A phenylalanine on one of the target's loops marks this site, next to a surface of helices and strands against which a helical minibinder of 92 residues lies. The target is a bacterial GyrI-like domain-containing protein. All structures and effects here come from computational prediction, and none has been measured.

Target sequence: MSYEFDIVEVPPVTLAVCETFTKQEDIPTRITKMFDIVYTWLRESSAKQVGNNYAIYDQFGPDGMRMRVGFPVSESFDDGSLVSCLELGATKAAHTRHLGPYSGLPTAHAELNEWCTRQSLNRGGFSWEKYGDWHDDQSKLATDIYIKVI

Starting binder: SEEEESEEIIKESKAVVRRFLRKLEKGEATTADVVAVARALERLAERGEDIEKALEKIAKKARKALEEGKLDEDIYEALFYMRMLFHLAYNQ

Here is the predicted structure of the unmutated complex.
């Protein structure tokens, strides 16, 4: 599979997120519950979901990483115990879009990271994915991968 | 045959993983090597091979190489992400 790479200026976004520190192997069981927490919060909020789901990763270390999951919302709000308001300012990022099963995402991210090296880009230790709509036909899945550049 | 092609791909993919582990030990790994090992692990997993032990070896050697000043932080991060995304995709 051949990827298209670009540098994008991602506009500011307000997100409702659930946050945890997790080991990589625990992500599959945690991420679904975390999204359910944010969707449950949304039902009781005056805010509206205004974009697709995000997963945001940083603070990588031997014991795991910080994972924040959620989605863009129509208005800022005060932090709760389980769901926080995350204000992301304009962000310059290296970007690619993966079409197909999630099993291709490791290669897609590796390719984007290698492209950053070829372009002599400095990475900011902050990365995220945007997930397109769910499809039973996995060939129709779309995932945008972003690596913050500085 | 498909079985002979699959067995050859498995053999080649395992060789790529072993070569990558040696590059980590020697402080020679590059971002292109991360692409190669990600593709190799994907091919192994698609063919029913258990990649969990390989992922753990990569994690241990990458951490040691980073601590010894032999690994770029960008490469360590790329490997960390690769492992994360394999776990997400294969629920391992």
């Amino acid at each position: 599979m051949s990827y298209e790479f670009d540098i994008v200026e991602v506009p500011p976004v307000t997100l409702a997120v659930c946050e945890t520190f997790t080991k990589q192997e625990d992500i599959p069981t945690r991420i679904t519950k975390m999204f359910d927490i944010v969707y449950t919060w949304l039902r009781e909020s005056s805010a509206k979901q205004v974009g697709n789901n995000y997963a945001i990763y940083d603070q990588f270390g031997p014991d795991g990483m910080r994972m924040r999951v959620g989605f863009p919302v129509s208005e800022s709000f005060d932090d709760g115990s389980l769901v926080s308001c995350l204000e992301l300012g304009a962000t310059k990022a290296a970007h690619t879009r993966h079409l197909g099963p999630y099993s291709g995402l490791p290669t897609a991210h590796a390719e984007l990271n290698e492209w950053c090296t070829r372009q002599s880009l400095n990475r900011g230790g902050f990365s995220w994915e945007k997930y397109g709509d769910w499809h039973d036909d996995q060939s129709k899945l779309a995932t945008d991968i972003y690596i913050k550049v500085i | 045959s498909e079985e002979e092609e699959s067995e050859e791909i498995i053999k080649e993919s395992k060789a790529v993983v072993r070569r990558f582990l040696r590059k980590l030990e020697k402080g020679e790994a590059t971002t292109a090597d991360v692409v190669a090992v990600a593709r190799a692990l994907e091919r192994l997993a698609e063919r029913g091979e258990d990649i969990e032990k390989a992922l753990e070896k990569i994690a241990k050697k990458a951490r040691k190489a980073l601590e010894e000043g032999k690994l770029d932080e960008d490469i360590y991060e790329a490997l960390f992400y690769m492992r994360m995304l394999f776990h997400l995709a294969y629920n391992q």

The binder's fourth helix runs past target Phe60, Tyr57, Ile27 and Pro106, while its second lies along the target helix bearing Thr107, Glu111 and Thr117. Each variant is one binder mutation of the template, meaning the best design so far.

The Ala89Met variant is built from the starting design and is predicted to bind far more weakly. Ala89, late in the fourth helix, rests on target Ser103, and methionine reaches on to Tyr102 and Leu105. Despite the extra contact, the long side chain probably crowds a spot sized for a methyl group.

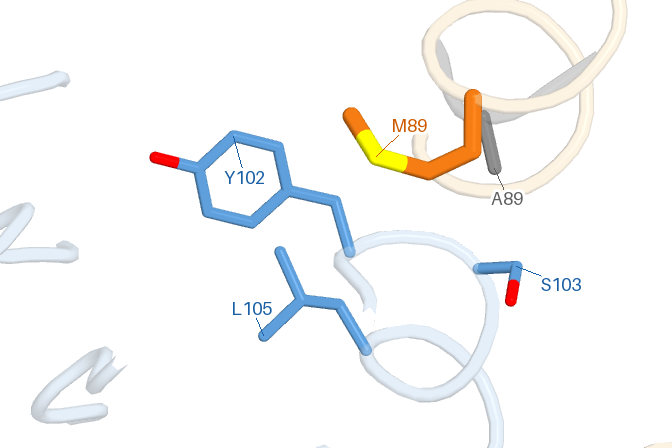
Ala89Met beside target Tyr102, Ser103 and Leu105, with the old side chain gray, the new one orange and target residues blue. Dashes in these pictures mark polar contacts in a single prediction; the text follows the consensus of the predictions, so the two can differ.

With Tyr76Trp in place, the binder is expected to match the template. Tyr76, early in the fourth helix, only grazes target Gly61 and Pro62, whereas the larger indole lies against both. Binder Tyr81 also trades a hydrogen bond to the target's Ser127 backbone for one to Glu129, with no net benefit.

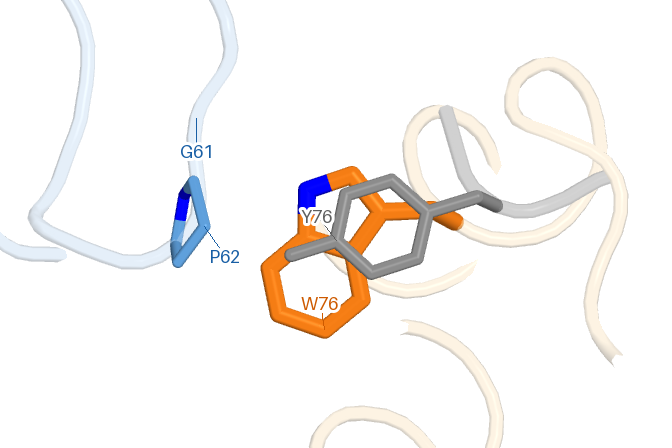
Tyr76Trp next to target Gly61 and Pro62.

Next is Tyr81Ser, and predicted binding holds. The tyrosine, midway along the fourth helix, contacts target Tyr57, Phe60 and His109 and hydrogen-bonds to Ser127. Serine keeps only His109, so the ring apparently contributes less than its contacts suggest.

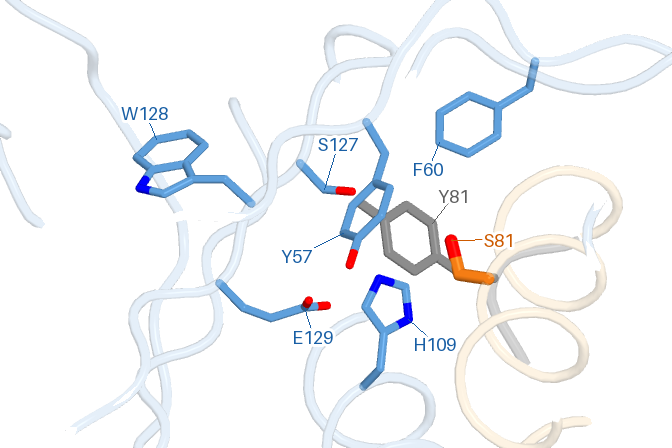
Tyr81Ser among target Tyr57, Phe60, His109, Ser127 and Glu129.

The Ala38Tyr variant is modelled as a far weaker binder. Ala38, on the second helix, just brushes target Pro106, Thr107 and Ala110. With tyrosine, the binder cannot be placed reliably at all, which suggests there is no room for a ring between these helices.

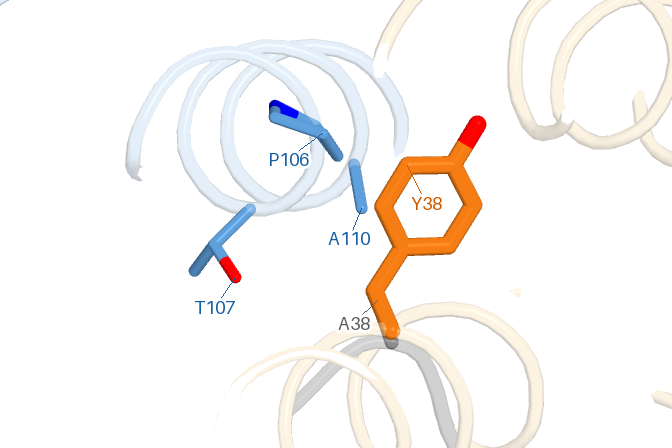
Ala38Tyr by target Pro106, Thr107 and Ala110.

With Tyr90Phe, predicted binding is level with the template. Tyr90, at the end of the fourth helix, leans on target Ser103, while phenylalanine makes no consistent contact. Both the hydroxyl and that contact look dispensable.

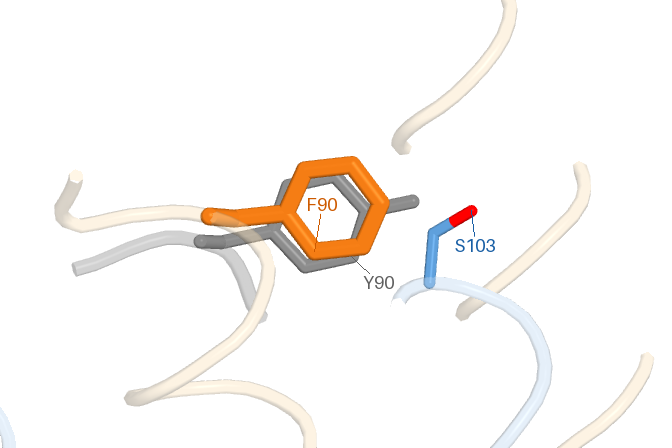
Tyr90Phe near target Ser103.

For Arg63Glu, computed binding improves, and this variant becomes the template. Both side chains sit on the third helix against target Pro62, so the contacts do not explain the gain. The charge reversal may alter longer-range electrostatics or the binder's own stability.

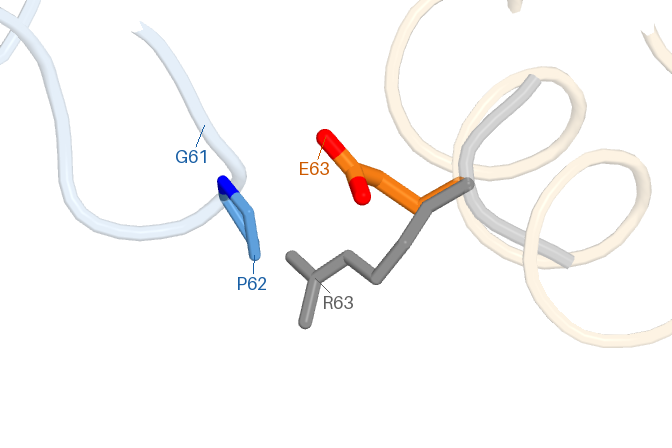
Arg63Glu alongside target Gly61 and Pro62.

Built on that template, the Asp74Asn variant is predicted to be neither stronger nor weaker. Asp74, near the start of the fourth helix, forms a salt bridge with target Arg123. Neutral asparagine keeps the contact without the charge pair, and binder Tyr76 now meets target Phe60. The bridge seems optional.

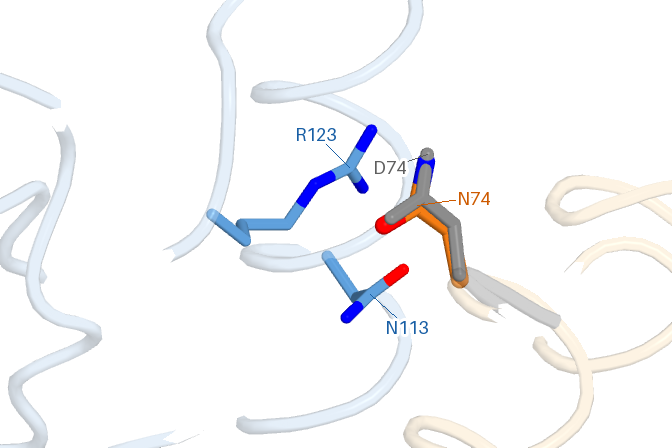
Asp74Asn with target Asn113 and Arg123.

With Phe80Trp, the binder is predicted to outperform the template, and the mutation is carried forward alongside Glu63. Phe80, on the fourth helix, sits among target Gln24, Phe60, Gly61, Gly64 and Met65. Tryptophan also reaches Ile27, and its indole can donate the new hydrogen bond to the Gly61 backbone. The residue's own backbone now bonds to Gln24, and binder Tyr81 engages target Glu129. The added polar contacts may account for the gain.

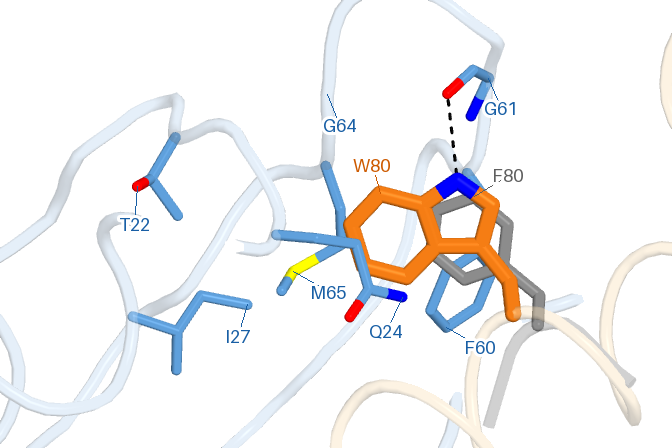
Phe80Trp surrounded by target Gln24, Ile27, Phe60, Gly61, Gly64 and Met65.

Turning to Met82Leu, predicted binding worsens. Met82, on the same helix, hardly reaches target Pro106, while leucine presses against it. The branched side chain may fit less easily than flexible methionine, either there or within the binder.

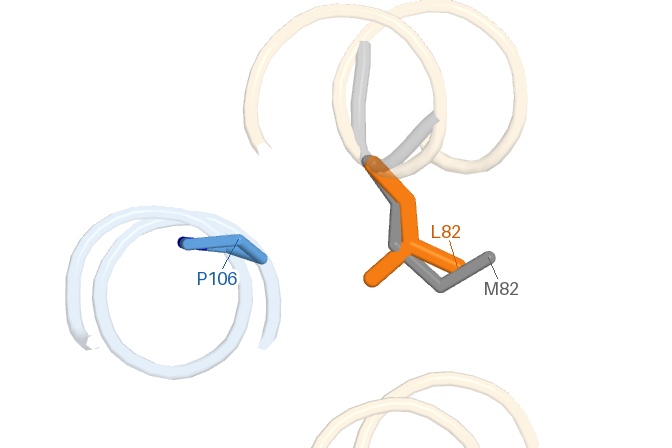
Met82Leu near target Pro106.

The Asn91Met variant is computed to bind about as well as the template. Asn91, just beyond the last helix, rests on target Pro28, and methionine all but loses that contact. Target Gln24 exchanges a hydrogen bond with the backbone of binder Met84 for one with Arg83. This edge position appears to matter little.

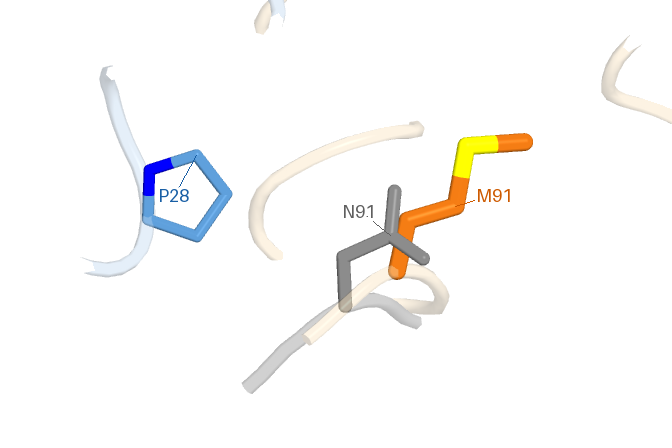
Asn91Met beside target Pro28.

With Trp80Ser, the binder is expected to keep pace with the template, which retains tryptophan. Serine gives up most of the ring's packing but keeps target Phe60 and the backbone hydrogen bond to Gln24. Binder Tyr76 takes over bonding to the target's Gly61 backbone, and Arg83 gains a salt bridge to target Glu25. Bulk is evidently not required here, and the polar links shared by the serine and tryptophan designs may matter more.

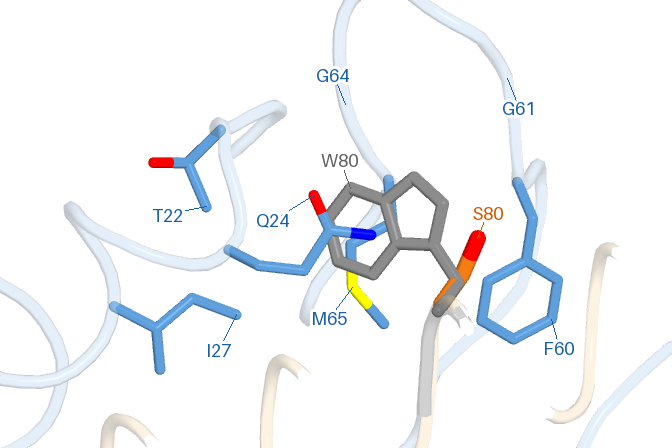
Trp80Ser amid target Gln24, Ile27, Phe60, Gly61 and Met65.

As for Tyr81Thr, predicted binding is essentially unchanged. Threonine keeps only target His109, dropping Tyr57, Phe60, Ser127 and the hydrogen bond to Glu129. Binder Ala78 and Leu85 pick up target Asn113 and His109, respectively, perhaps compensating. As with serine, a small hydroxyl side chain suffices.

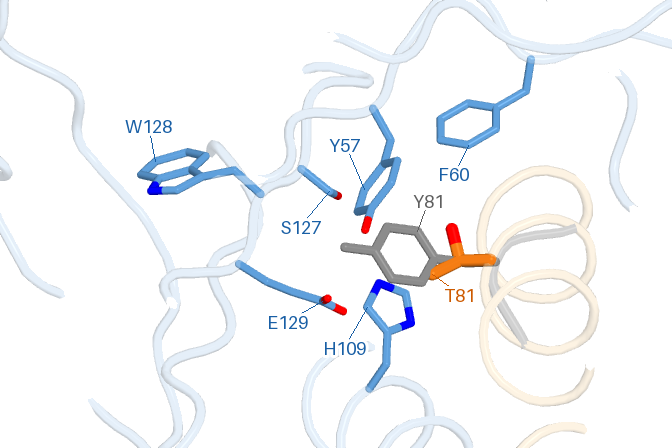
Tyr81Thr facing target Tyr57, Phe60, His109, Ser127 and Glu129.

The Glu77Lys variant is the weaker binder in the prediction. Glutamate and lysine both lie against target Phe60 from the fourth helix. With lysine, binder Trp80 loses target Ile27 and Tyr81 loses Glu129. Removing negative charge not far from target Arg123 could be the cost, although Glu77 forms no salt bridge with it.

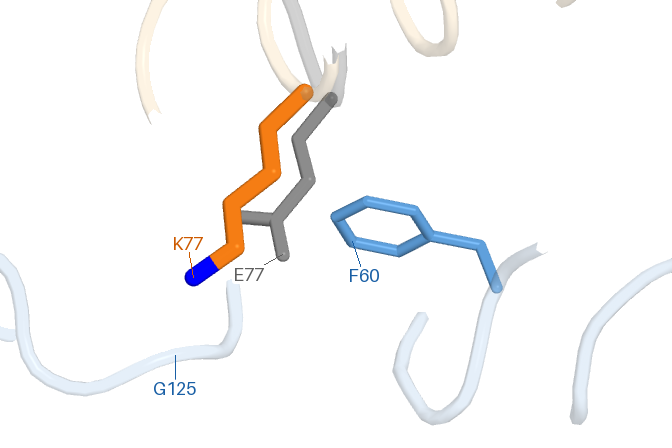
Glu77Lys by target Phe60 and Gly125.

With Tyr76Phe, the binder is predicted to fall far below the template. Tyr76 now contacts target Phe60 and Gly61, and phenylalanine keeps only Gly61, while hydrogen bonds nearby reshuffle. Tryptophan was tolerated on an earlier template and, like tyrosine, can donate a hydrogen bond. A polar group on the ring may therefore matter, though the template shows no such bond from Tyr76.

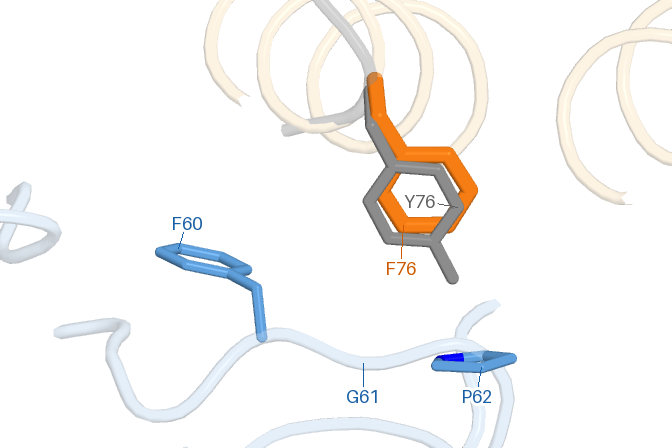
Tyr76Phe against target Phe60, Gly61 and Pro62.

In the case of Met84Val, computed binding holds. Both side chains reach from the fourth helix to target Ile27 and Tyr57. The position's backbone hydrogen bond to target Gln24 goes, but binder Arg83 supplies another. A smaller hydrophobic residue seems enough for this patch.

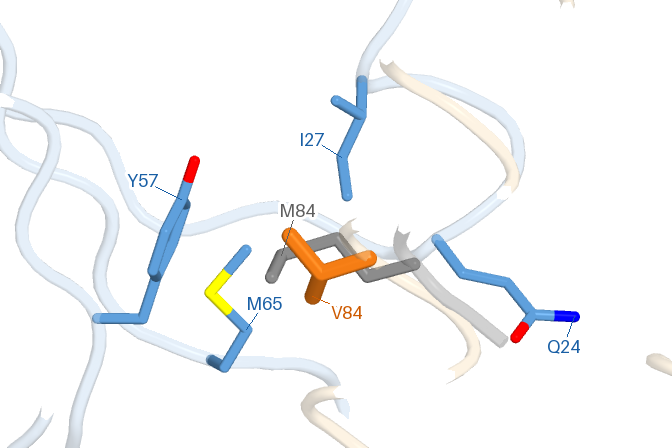
Met84Val with target Gln24, Ile27, Tyr57 and Met65.

The Glu77Met variant is predicted to bind more weakly than the template. Methionine keeps target Phe60 and adds Arg123 and Gly125, while binder Trp80 and Tyr81 again lose Ile27 and Glu129. Since both a neutral and a positive replacement fare worse, the carboxylate itself is probably useful.

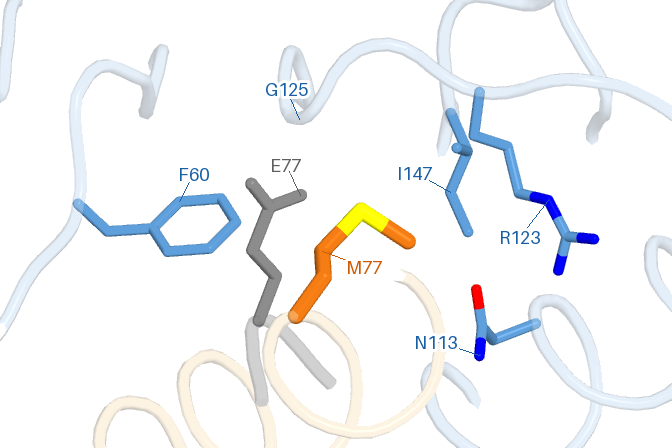
Glu77Met near target Phe60, Arg123 and Gly125.

With Phe86His, the binder underperforms the template by a wide predicted margin. Both rings sit on target Pro106 from the fourth helix, but with histidine, binder Trp80 loses target Ile27 and His87 loses its hydrogen bond to Gln24. The smaller, more polar imidazole is likely a poorer cover for the nonpolar proline ring.

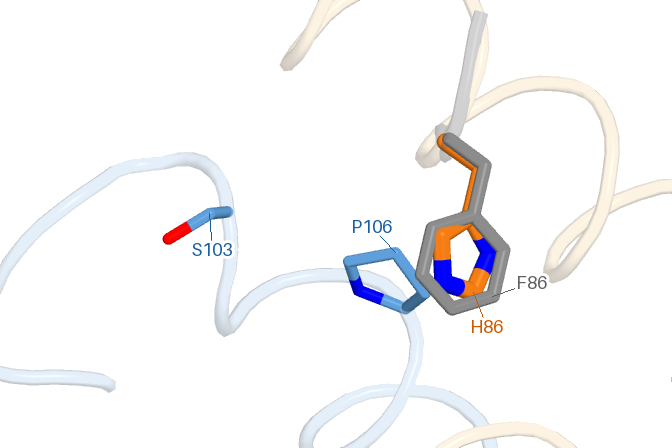
Phe86His next to target Ser103 and Pro106.

The best design overall carries Arg63Glu and Phe80Trp. It is predicted to bind far better than the starting design, with a confidently modelled interface.

Final binder: SEEEESEEIIKESKAVVRRFLRKLEKGEATTADVVAVARALERLAERGEDIEKALEKIAKKAEKALEEGKLDEDIYEALWYMRMLFHLAYNQ

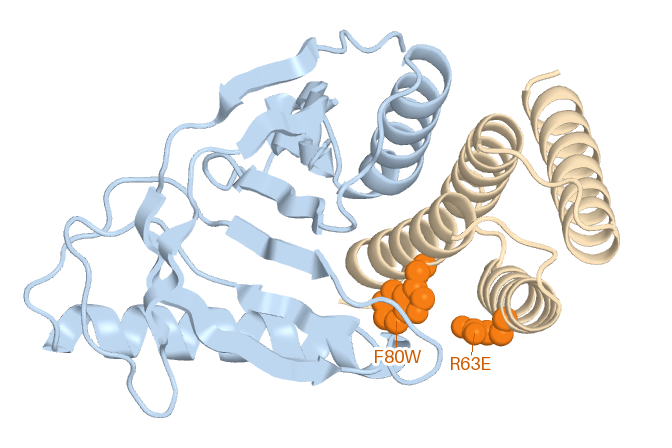
The final complex, with the target pale blue, the binder pale orange and the side chains that differ from the start as orange spheres.

The predictions favor a close, mostly nonpolar fit against the target helix running from Ser103 to Ala110: alanine at binder positions 38 and 89, phenylalanine at 86 and methionine at 82. Around the target's Phe60 loop, they favor glutamate at binder positions 63 and 77, tyrosine or perhaps tryptophan at 76, and tryptophan or serine at 80. Binder positions 74, 81, 84, 90 and 91 tolerate the replacements tried. Binder Thr31, Val35, Arg39, Glu42, Leu85, His87 and Leu88 also form the modelled interface, but their importance is untested.

The changes to avoid, by these predictions, are bulk at 38 or 89, leucine at 82, histidine at 86, phenylalanine at 76 and loss of the acid at 77. Extra contact alone is a poor guide, since several side chains that touch more of this target are predicted to bind it less well.